Variants of a minibinder against a Lentisphaerota MBL fold metallo-hydrolase

The target is a metallo-hydrolase of the metallo-β-lactamase (MBL) fold from Lentisphaerota, possibly one domain of a larger protein. The site consists mostly of loops, which present both hydrophobic side chains and polar groups.

Target sequence: MKIATVPTGLLETNCYLVRPDDSRTLYVIDPGADARDIADRAAEFDYDRVAVLLTHAHVDHISGLGELCRLLRPAYVYLRGPDQAFYASPENSLPPYLPAAKDLPAVTGSTEDSDFKVIPLPGHTPGGSGFLFRGDPPALFVGDTIFAGSVGRTDLPGGDTATLLDSIRTQLLTLPDEVELYPGHGPATTVGRERKNNPYIRNSNYDQW

Starting 70-residue minibinder: SKKVVEQIAKALIPVLEKYKRTRFVEKFKKLLKEGDHEGLRKLIRVAFKYPPSEQALELKREVKRVEEEN

This is the structural model for those sequences.
Amino acid sequence: MKIATVPTGLLETNCYLVRPDDSRTLYVIDPGADARDIADRAAEFDYDRVAVLLTHAHVDHISGLGELCRLLRPAYVYLRGPDQAFYASPENSLPPYLPAAKDLPAVTGSTEDSDFKVIPLPGHTPGGSGFLFRGDPPALFVGDTIFAGSVGRTDLPGGDTATLLDSIRTQLLTLPDEVELYPGHGPATTVGRERKNNPYIRNSNYDQW
Amino acid sequence: SKKVVEQIAKALIPVLEKYKRTRFVEKFKKLLKEGDHEGLRKLIRVAFKYPPSEQALELKREVKRVEEEN
């Protein structure tokens, strides 16, 4: 599969472009801002269909959607149900630097595409999701659940620390070491690297957030 | 205090540089140059809202340090 990373907006939120090897679909994951830059990078791929996958609804992961939909005309925008009420809320903002997103498209909580598996990863938000693509190695796009050497914060509305740690332990740390993790911010990592080295999950006495 | 807000912003810059938050650093430097203290206060809030947990802890420590010195 071909993967490109476009850091977008003030928070440098990672937008991922994913084209599976035997697919004509380009998946755009978390178009946070800078829709023209995302579209320019998409032109480097071979595809005839676009779909958008949202790992969660925080404003910095969704604010490029209005313009991106005009440029790339995705077949759908996926967002798990527990995040849908917050998606278009005016409270999903930090003005003036992260204003509420404009021109948001309708979202769906279901898809018939079989190129990826949806992995529920609640905790950073109630509707947090991973998108697992087959490959050698497999690639898992985890949003703000886990980062290289860190984990997602849980002190924003809808966050819950016990839920986040349970999601990591049951959905991520049960995967093979070679699975690549693509987080919403910062560099890619692997399941094996985080299992071994992540201080927020390898130390059972580390419970301060 | 307007001076405390400027001191906080200046103390956050090295942490943000460590975590390669280049766009944040550029925005903080611009607001400092313009003397836009309300903009600085609001940008500080954004820096705390969405960073990874380790980065958030380092930012909090710097804010606490500056506030205790003033």
């Amino acid at each position: 599969m071909k993967i490109a990373t476009v850091p977008t907006g003030l928070l440098e939120t990672n937008c991922y472009l994913v084209r599976p090897d035997d697919s004509r679909t380009l998946y755009v994951i978390d178009p946070g801002a800078d829709a023209r830059d995302i579209a320019d990078r998409a032109a480097e791929f071979d595809y005839d269909r676009v779909a958008v996958l949202l790992t969660h609804a925080h404003v910095d992961h969704i604010s490029g959607l209005g313009e991106l939909c005009r440029l790339l005309r995705p077949a759908y925008v996926y967002l798990r149900g527990p995040d849908q009420a917050f998606y278009a809320s005016p409270e999903n903002s930090l003005p003036p630097y992260l204003p509420a997103a404009k021109d948001l498209p309708a979202v769906t909580g279901s898809t018939e595409d079989s190129d990826f598996k949806v992995i529920p990863l609640p905790g950073h938000t109630p509707g947090g999701s991973g998108f697992l693509f087959r490959g050698d190695p497999p690639a898992l796009f985890v949003g703000d659940t886990i980062f290289a050497g860190s984990v997602g914060r849980t002190d924003l509305p809808g966050g819950d620390t016990a839920t986040l740690l349970d999601s990591i332990r049951t959905q991520l740390l049960t995967l093979p070491d070679e699975v690549e993790l693509y987080p919403g911010h910062g560099p890619a990592t692997t399941v094996g690297r985080e299992r071994k080295n992540n201080p927020y999950i390898r130390n059972s006495n580390y419970d301060q957030w | 205090s307007k001076k405390v807000v400027e001191q906080i912003a200046k103390a956050l810059i090295p942490v943000l540089e460590k975590y390669k938050r280049t766009r944040f650093v550029e925005k903080f430097k611009k607001l400092l140059k313009e003397g836009d203290h309300e903009g600085l206060r609001k940008l500080i809030r954004v820096a705390f809202k969405y960073p990874p947990s380790e980065q958030a802890l380092e930012l909090k420590r710097e804010v606490k340090r500056v506030e205790e010195e003033n």

In the starting complex, binder helix 2 lies against target Gly9 to Glu12, and helix 3 against target Leu94, Tyr97 and Leu98. The following loop reaches target His58 and Leu156, and helix 4 begins beside target Ser150 and Tyr200. All structures, and every judgment of stronger, weaker or unchanged binding, come from computation rather than measurement. Each step mutates the best design so far, called the parent, and is compared with it.

1. E54K leaves predicted affinity about the same. At this position near the start of binder helix 4, both glutamate and lysine hydrogen-bond to target Ser150 through their backbone, which may explain why reversing the charge is tolerated. The starting design remains the parent.

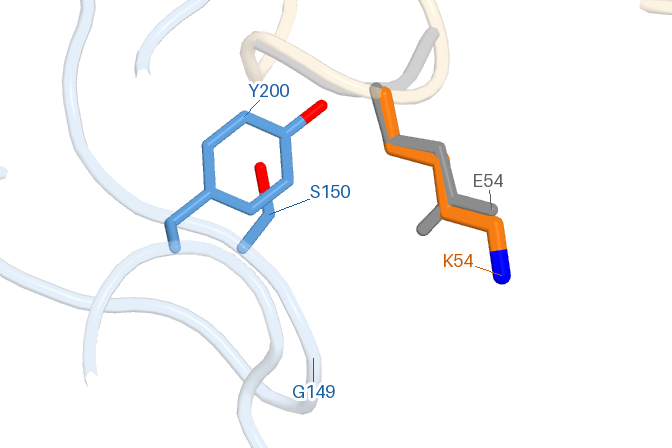
E54K near target Gly149, Ser150 and Tyr200, with the old side chain in gray, the new one in orange and target residues in blue. Each close-up shows one of several predicted models, with close polar atoms joined by dashes; the description keeps to bonds found in a majority of the models.

2. With F24I, predicted affinity increases greatly. In binder helix 2, phenylalanine rests against target Leu10 and Leu11, whereas isoleucine meets only Leu10. Binder Arg21 also loses its hydrogen bond to the target Leu11 backbone, and binder Arg23 its packing against target Gly9. These losses do not explain the gain, although the smaller aliphatic side chain may fit more comfortably. F24I is carried forward.

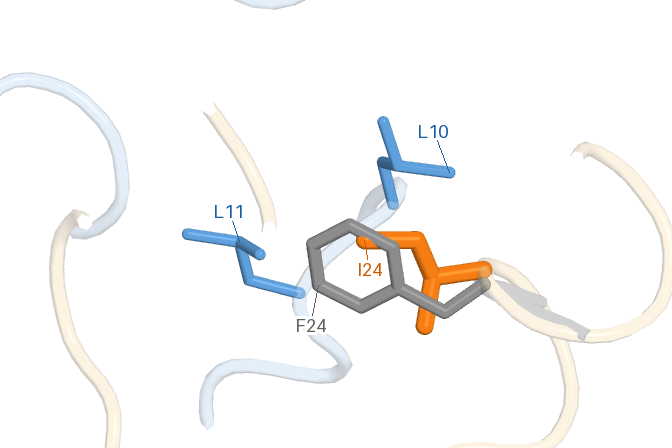
F24I beside target Leu10 and Leu11.

3. The L31Y variant is predicted to bind far more weakly. Binder Leu31, in helix 2, only grazes target Tyr97, and the variant cannot be placed reliably on the target. A bulky aromatic ring may disturb the packing of the binder's own helices. Leu31 stays.

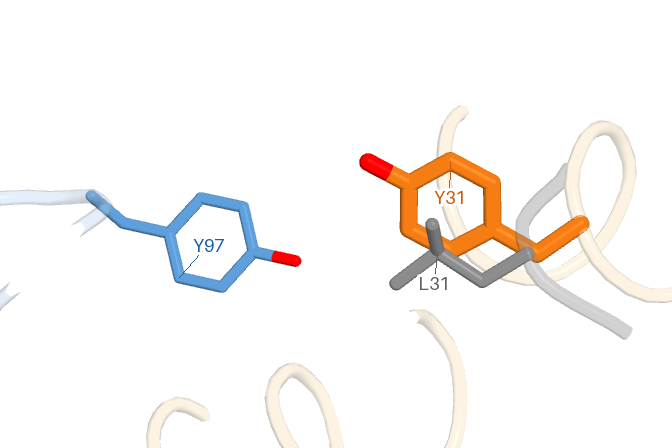
L31Y near target Tyr97.

4. K49I decreases predicted affinity. Binder Lys49, at the end of helix 3, contacts target Leu94 and hydrogen-bonds through its backbone to target Arg153. Isoleucine keeps the Leu94 contact and adds target Leu11, but loses the hydrogen bond, perhaps because its branched side chain shifts the backbone. The mutation is dropped.

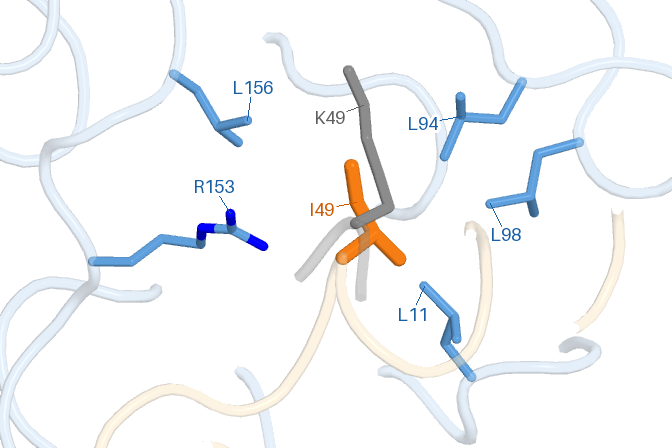
K49I among target Leu11, Leu94, Arg153 and Leu156.

5. Together, R23Q and P52L sharply decrease predicted affinity. Binder Arg23, in helix 2, hydrogen-bonds to the backbones of target Pro7 and Gly9, lies against Leu10 and Glu12, and forms a salt bridge with Asp34. The shorter, neutral glutamine has only a backbone bond to Glu12 and contact with Gly9. At binder loop position 52, either residue touches target Phe147, but neighbouring binder Ser53 loses its backbone bonds to target Ser150 and Val151. Binder Ile24 also leaves target Leu10. Either mutation could be responsible, and neither is kept.

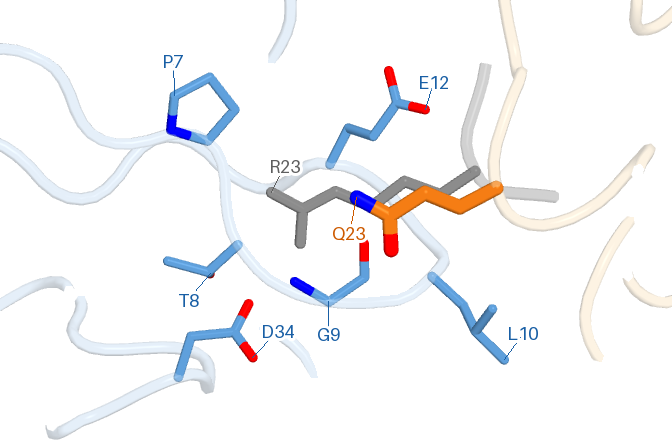
R23Q with target Pro7, Gly9, Glu12 and Asp34.

6. L31F produces a large decrease in predicted affinity. Leucine's marginal contact with target Tyr97 cannot readily account for this, and the variant yields no dependable model of the complex. Since phenylalanine fares like tyrosine, ring bulk in helix 2 is a likelier cause than the hydroxyl group. The parent stands.

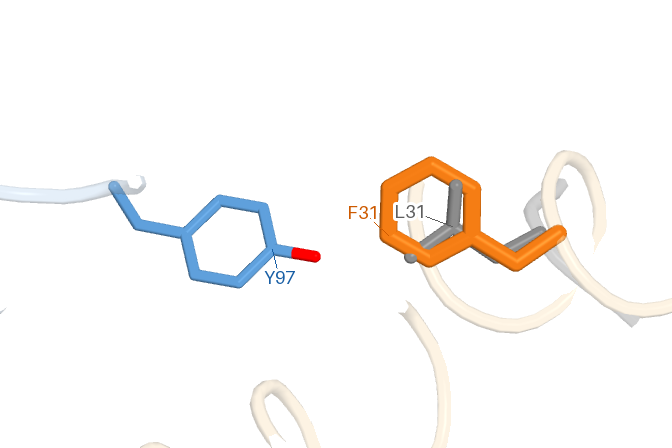
L31F near target Tyr97.

7. The variant with R23H and E54W is predicted to bind much more weakly. In the parent, binder Arg23 pairs with target Asp34, while binder Glu54 lies against target Tyr200 and bonds through its backbone to Ser150 and Tyr200. The variant's placement is uncertain. Histidine is probably too short and too weakly charged to replace arginine, but the large tryptophan may also contribute. Both are discarded.

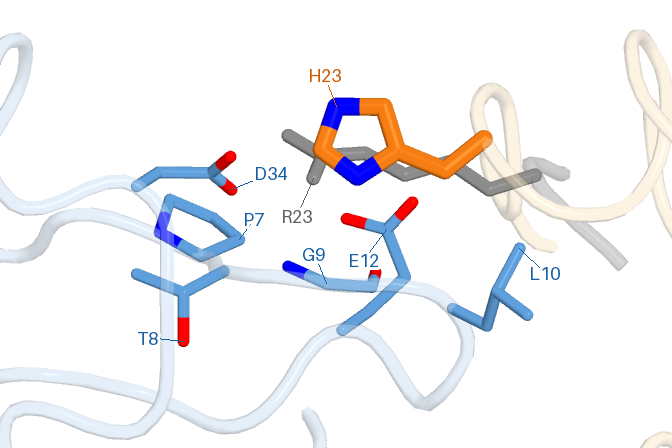
R23H with target Pro7, Gly9, Glu12 and Asp34.

8. S53F has little effect on predicted affinity. At the start of binder helix 4, serine's side-chain hydrogen bonds to the backbones of target Val151 and Gly152 give way to aromatic contacts with target Tyr206 and Trp209. The backbone bonds to target Ser150 and Val151 persist, as does contact with Tyr200. Gains and losses may cancel, and the parent is retained.

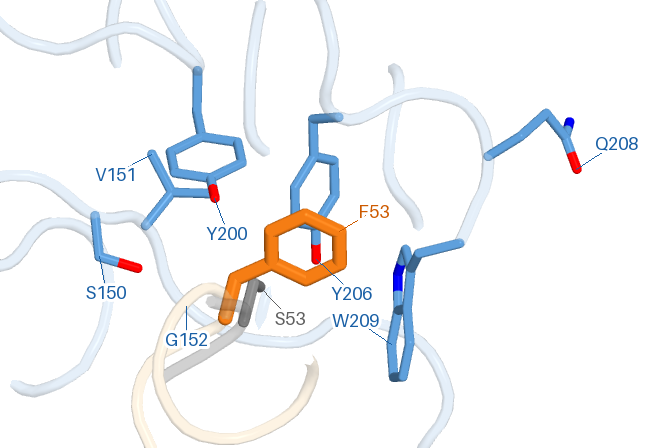
S53F among target Val151, Gly152, Tyr200, Tyr206 and Trp209.

9. With R23K, predicted affinity decreases steeply. Lysine preserves the salt bridge to target Asp34 and the contacts with Glu12, but loses the hydrogen bonds to Pro7 and Gly9 and the contact with Leu10. Elsewhere, binder Val46 and Lys60 reach target Leu10 and Trp209, respectively, and binder Glu54 stops packing against target Tyr200. Positive charge alone appears insufficient, probably because arginine's guanidinium group can bond to several partners at once. Arg23 stays.

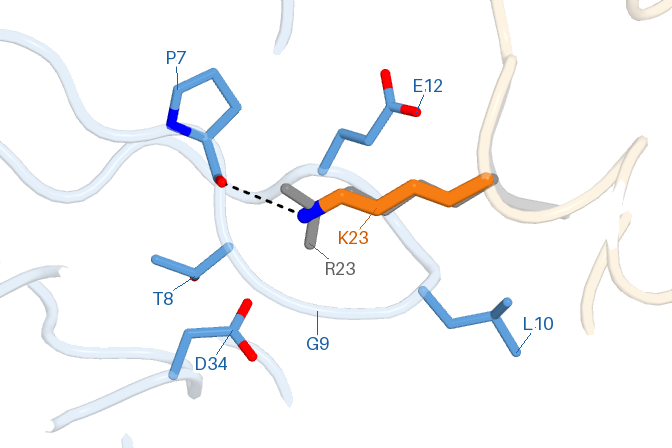
R23K with target Pro7, Gly9, Leu10 and Asp34.

10. The A56Y variant is predicted to bind more tightly. Binder Ala56, in helix 4, has no consistent contact with the target, whereas tyrosine reaches target Arg153. Aromatic rings pack well against arginine, and this added surface plausibly accounts for the gain. A56Y joins F24I in the parent.

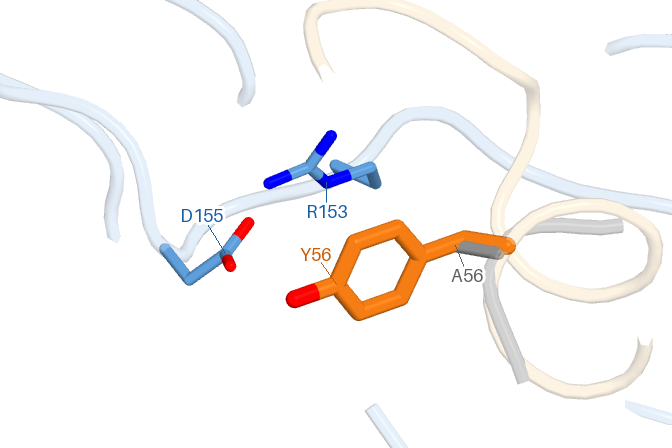
A56Y beside target Arg153 and Asp155.

11. Combining I24K with Y50A greatly decreases predicted affinity. Binder Ile24 covers target Leu10, and binder Tyr50, in the loop after helix 3, nestles among target Leu11, His58, Val59, Leu98 and Leu156. No reliable arrangement emerges for the variant. Placing a charge beside leucine and removing a well-surrounded ring could each be costly, and their effects cannot be separated. Neither is kept.

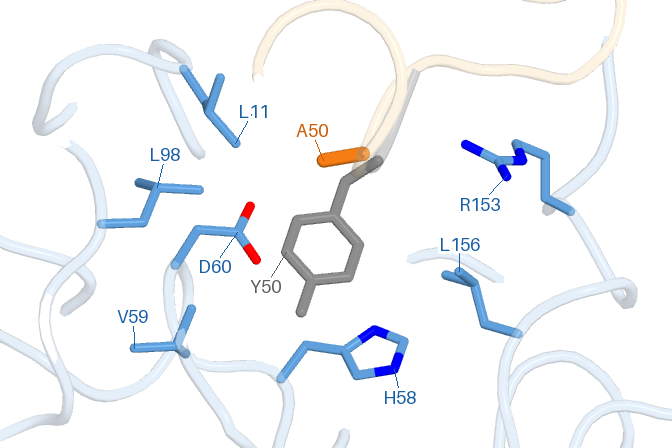
Y50A, with the variant overlaid on the parent's pose, among target Leu11, His58, Val59, Leu98 and Leu156.

12. S53K and E54Q together increase predicted affinity. Binder Lys53 gives up serine's side-chain hydrogen bonds and its contact with target Trp209, but lies along target Val151 as well as Tyr200. Binder Gln54 hydrogen-bonds to Tyr200 through its side chain, where glutamate uses its backbone. The pair's backbone bonds to target Ser150 and Val151 survive. Neither mutation can be credited alone, and both are carried forward.

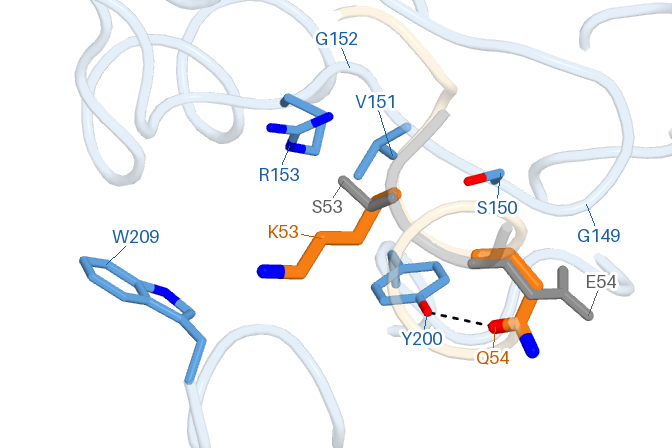
S53K and E54Q near target Ser150, Val151, Tyr200 and Trp209.

13. With P51T and Q54R, predicted affinity is essentially unchanged. Threonine in the binder loop preserves proline's backbone hydrogen bond to target Arg153. Binder Arg54 loses the hydrogen bond to target Tyr200, but still touches that ring and bonds to target Ser150. The preserved backbone contacts may explain the tolerance. The parent stands.

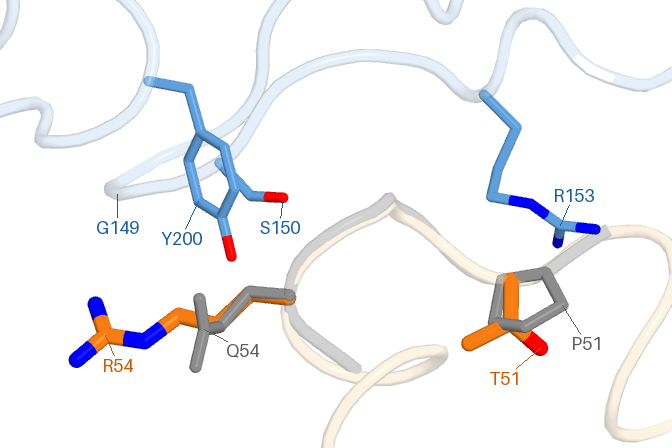
P51T and Q54R near target Ser150, Arg153 and Tyr200.

14. The R45E variant is predicted to bind about as tightly as the parent. Binder Arg45, in helix 3, leans on target Leu94, which glutamate only brushes. Neither this contact nor the positive charge seems to matter much. The mutation is not adopted.

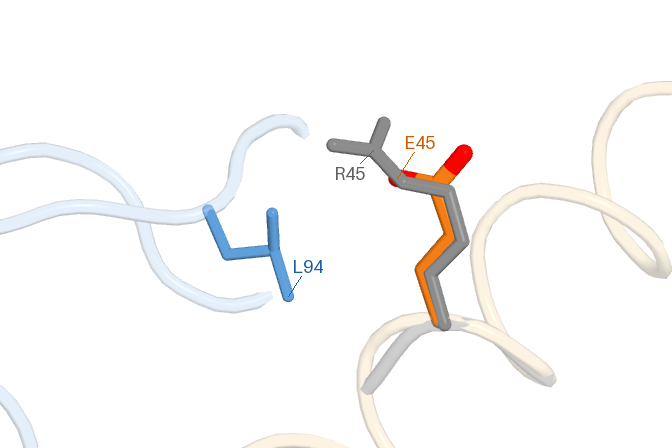
R45E beside target Leu94.

15. Q54R alone makes no appreciable difference to predicted affinity. As in step 13, the backbone bond to target Ser150 and the packing against target Tyr200 remain, while the side-chain hydrogen bond to Tyr200 disappears. That bond therefore looks dispensable, at least with arginine here. Binder Gln54 stays.

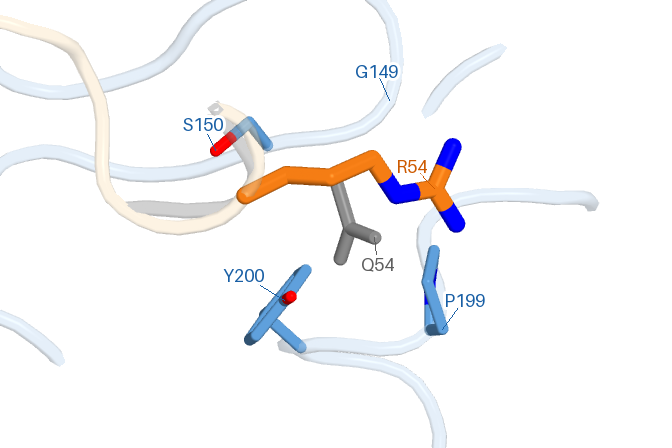
Q54R near target Ser150, Pro199 and Tyr200.

16. F48M with P51T leaves predicted affinity level. Both binder positions, in helix 3 and the following loop, hold target Arg153 through backbone hydrogen bonds that the new residues also supply. Binder Tyr50 exchanges its contacts with target His58 and Leu156 for Leu94, suggesting some latitude in how its ring sits. Neither mutation is retained.

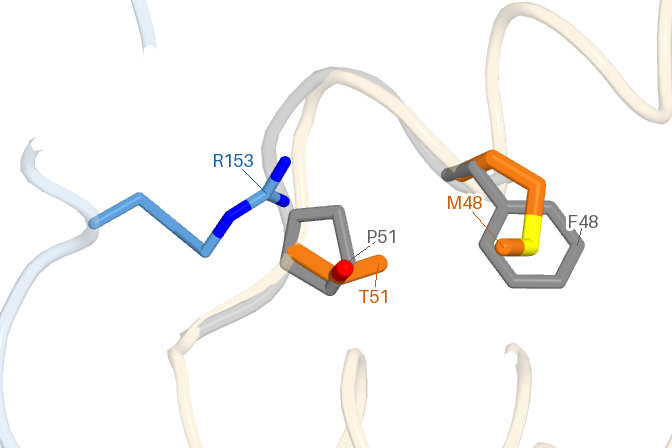
F48M and P51T around target Arg153.

17. When V46F is paired with Y56A, predicted affinity decreases greatly. Binder Val46, in helix 3, fits against target Leu94, Tyr97 and Leu98, and phenylalanine additionally reaches Leu10 and Leu11. However, binder Gly39 and Lys42 lose their hold on target Tyr97, and binder Lys49 leaves target Leu156, so the ring may displace the helix. Y56A also removes the contact with target Arg153 gained in step 10, so the loss cannot be assigned to V46F alone. Both are dropped.

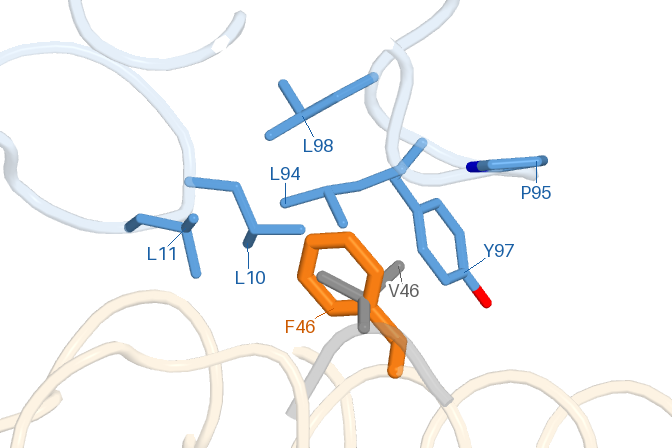
V46F among target Leu10, Leu11, Leu94, Tyr97 and Leu98.

18. The variant carrying R45W and K49R is predicted to bind more weakly. Binder Trp45 maintains contact with target Leu94. Binder Arg49 still touches target Leu156, but loses lysine's contact with Leu94 and its backbone bond to target Arg153. Binder Pro51 also releases Arg153, and binder Tyr50 leaves target Val59 and Leu98. The loop appears to shift, through either or both mutations, and the parent is retained.

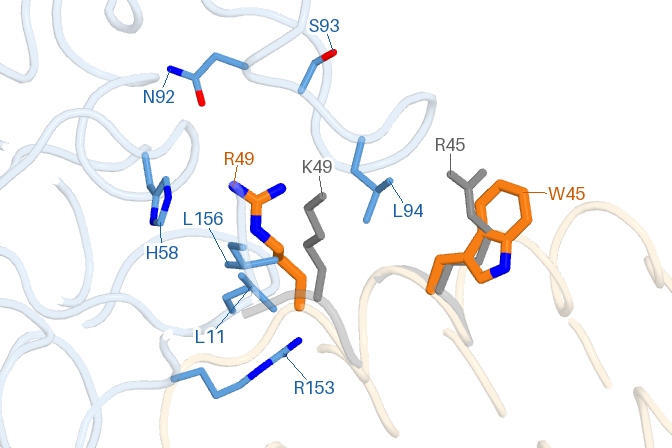
R45W and K49R near target Leu94, Arg153 and Leu156.

The best design overall is that of step 12, carrying F24I, S53K, E54Q and A56Y. It is predicted to bind far more tightly than the starting design, and its interface is modelled with confidence.

Final sequence: SKKVVEQIAKALIPVLEKYKRTRIVEKFKKLLKEGDHEGLRKLIRVAFKYPPKQQYLELKREVKRVEEEN

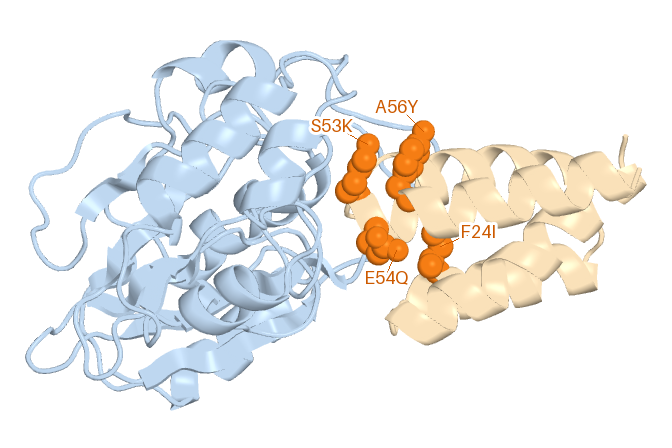
The whole final complex, with the target in pale blue, the binder in pale orange and side chains that differ from the start as orange spheres.

In binder helix 2, the predictions favor arginine at 23, linking target Asp34 with the Pro7 and Gly9 backbones, and isoleucine over phenylalanine at 24, against target Leu10. In the middle of the interface, they favor keeping binder Lys49, since both variants that replace it lose its backbone bond to target Arg153. Compact Val46 and aromatic Tyr50 on the binder cover the target's leucine-rich surface and also appear worth keeping, although each is changed only alongside another mutation.

In binder helix 4, the predictions favor tyrosine at 56, against target Arg153, and the pair Lys53 and Gln54, with their backbone bonds to target Ser150 and Val151 intact. Binder positions 45, 48, 51, 53 and 54 tolerate some variation. The clearest things to avoid are lysine at 23, despite its matching charge, phenylalanine or tyrosine at 31, and added hydrophobic contact that comes at the expense of backbone hydrogen bonds, as with isoleucine at 49.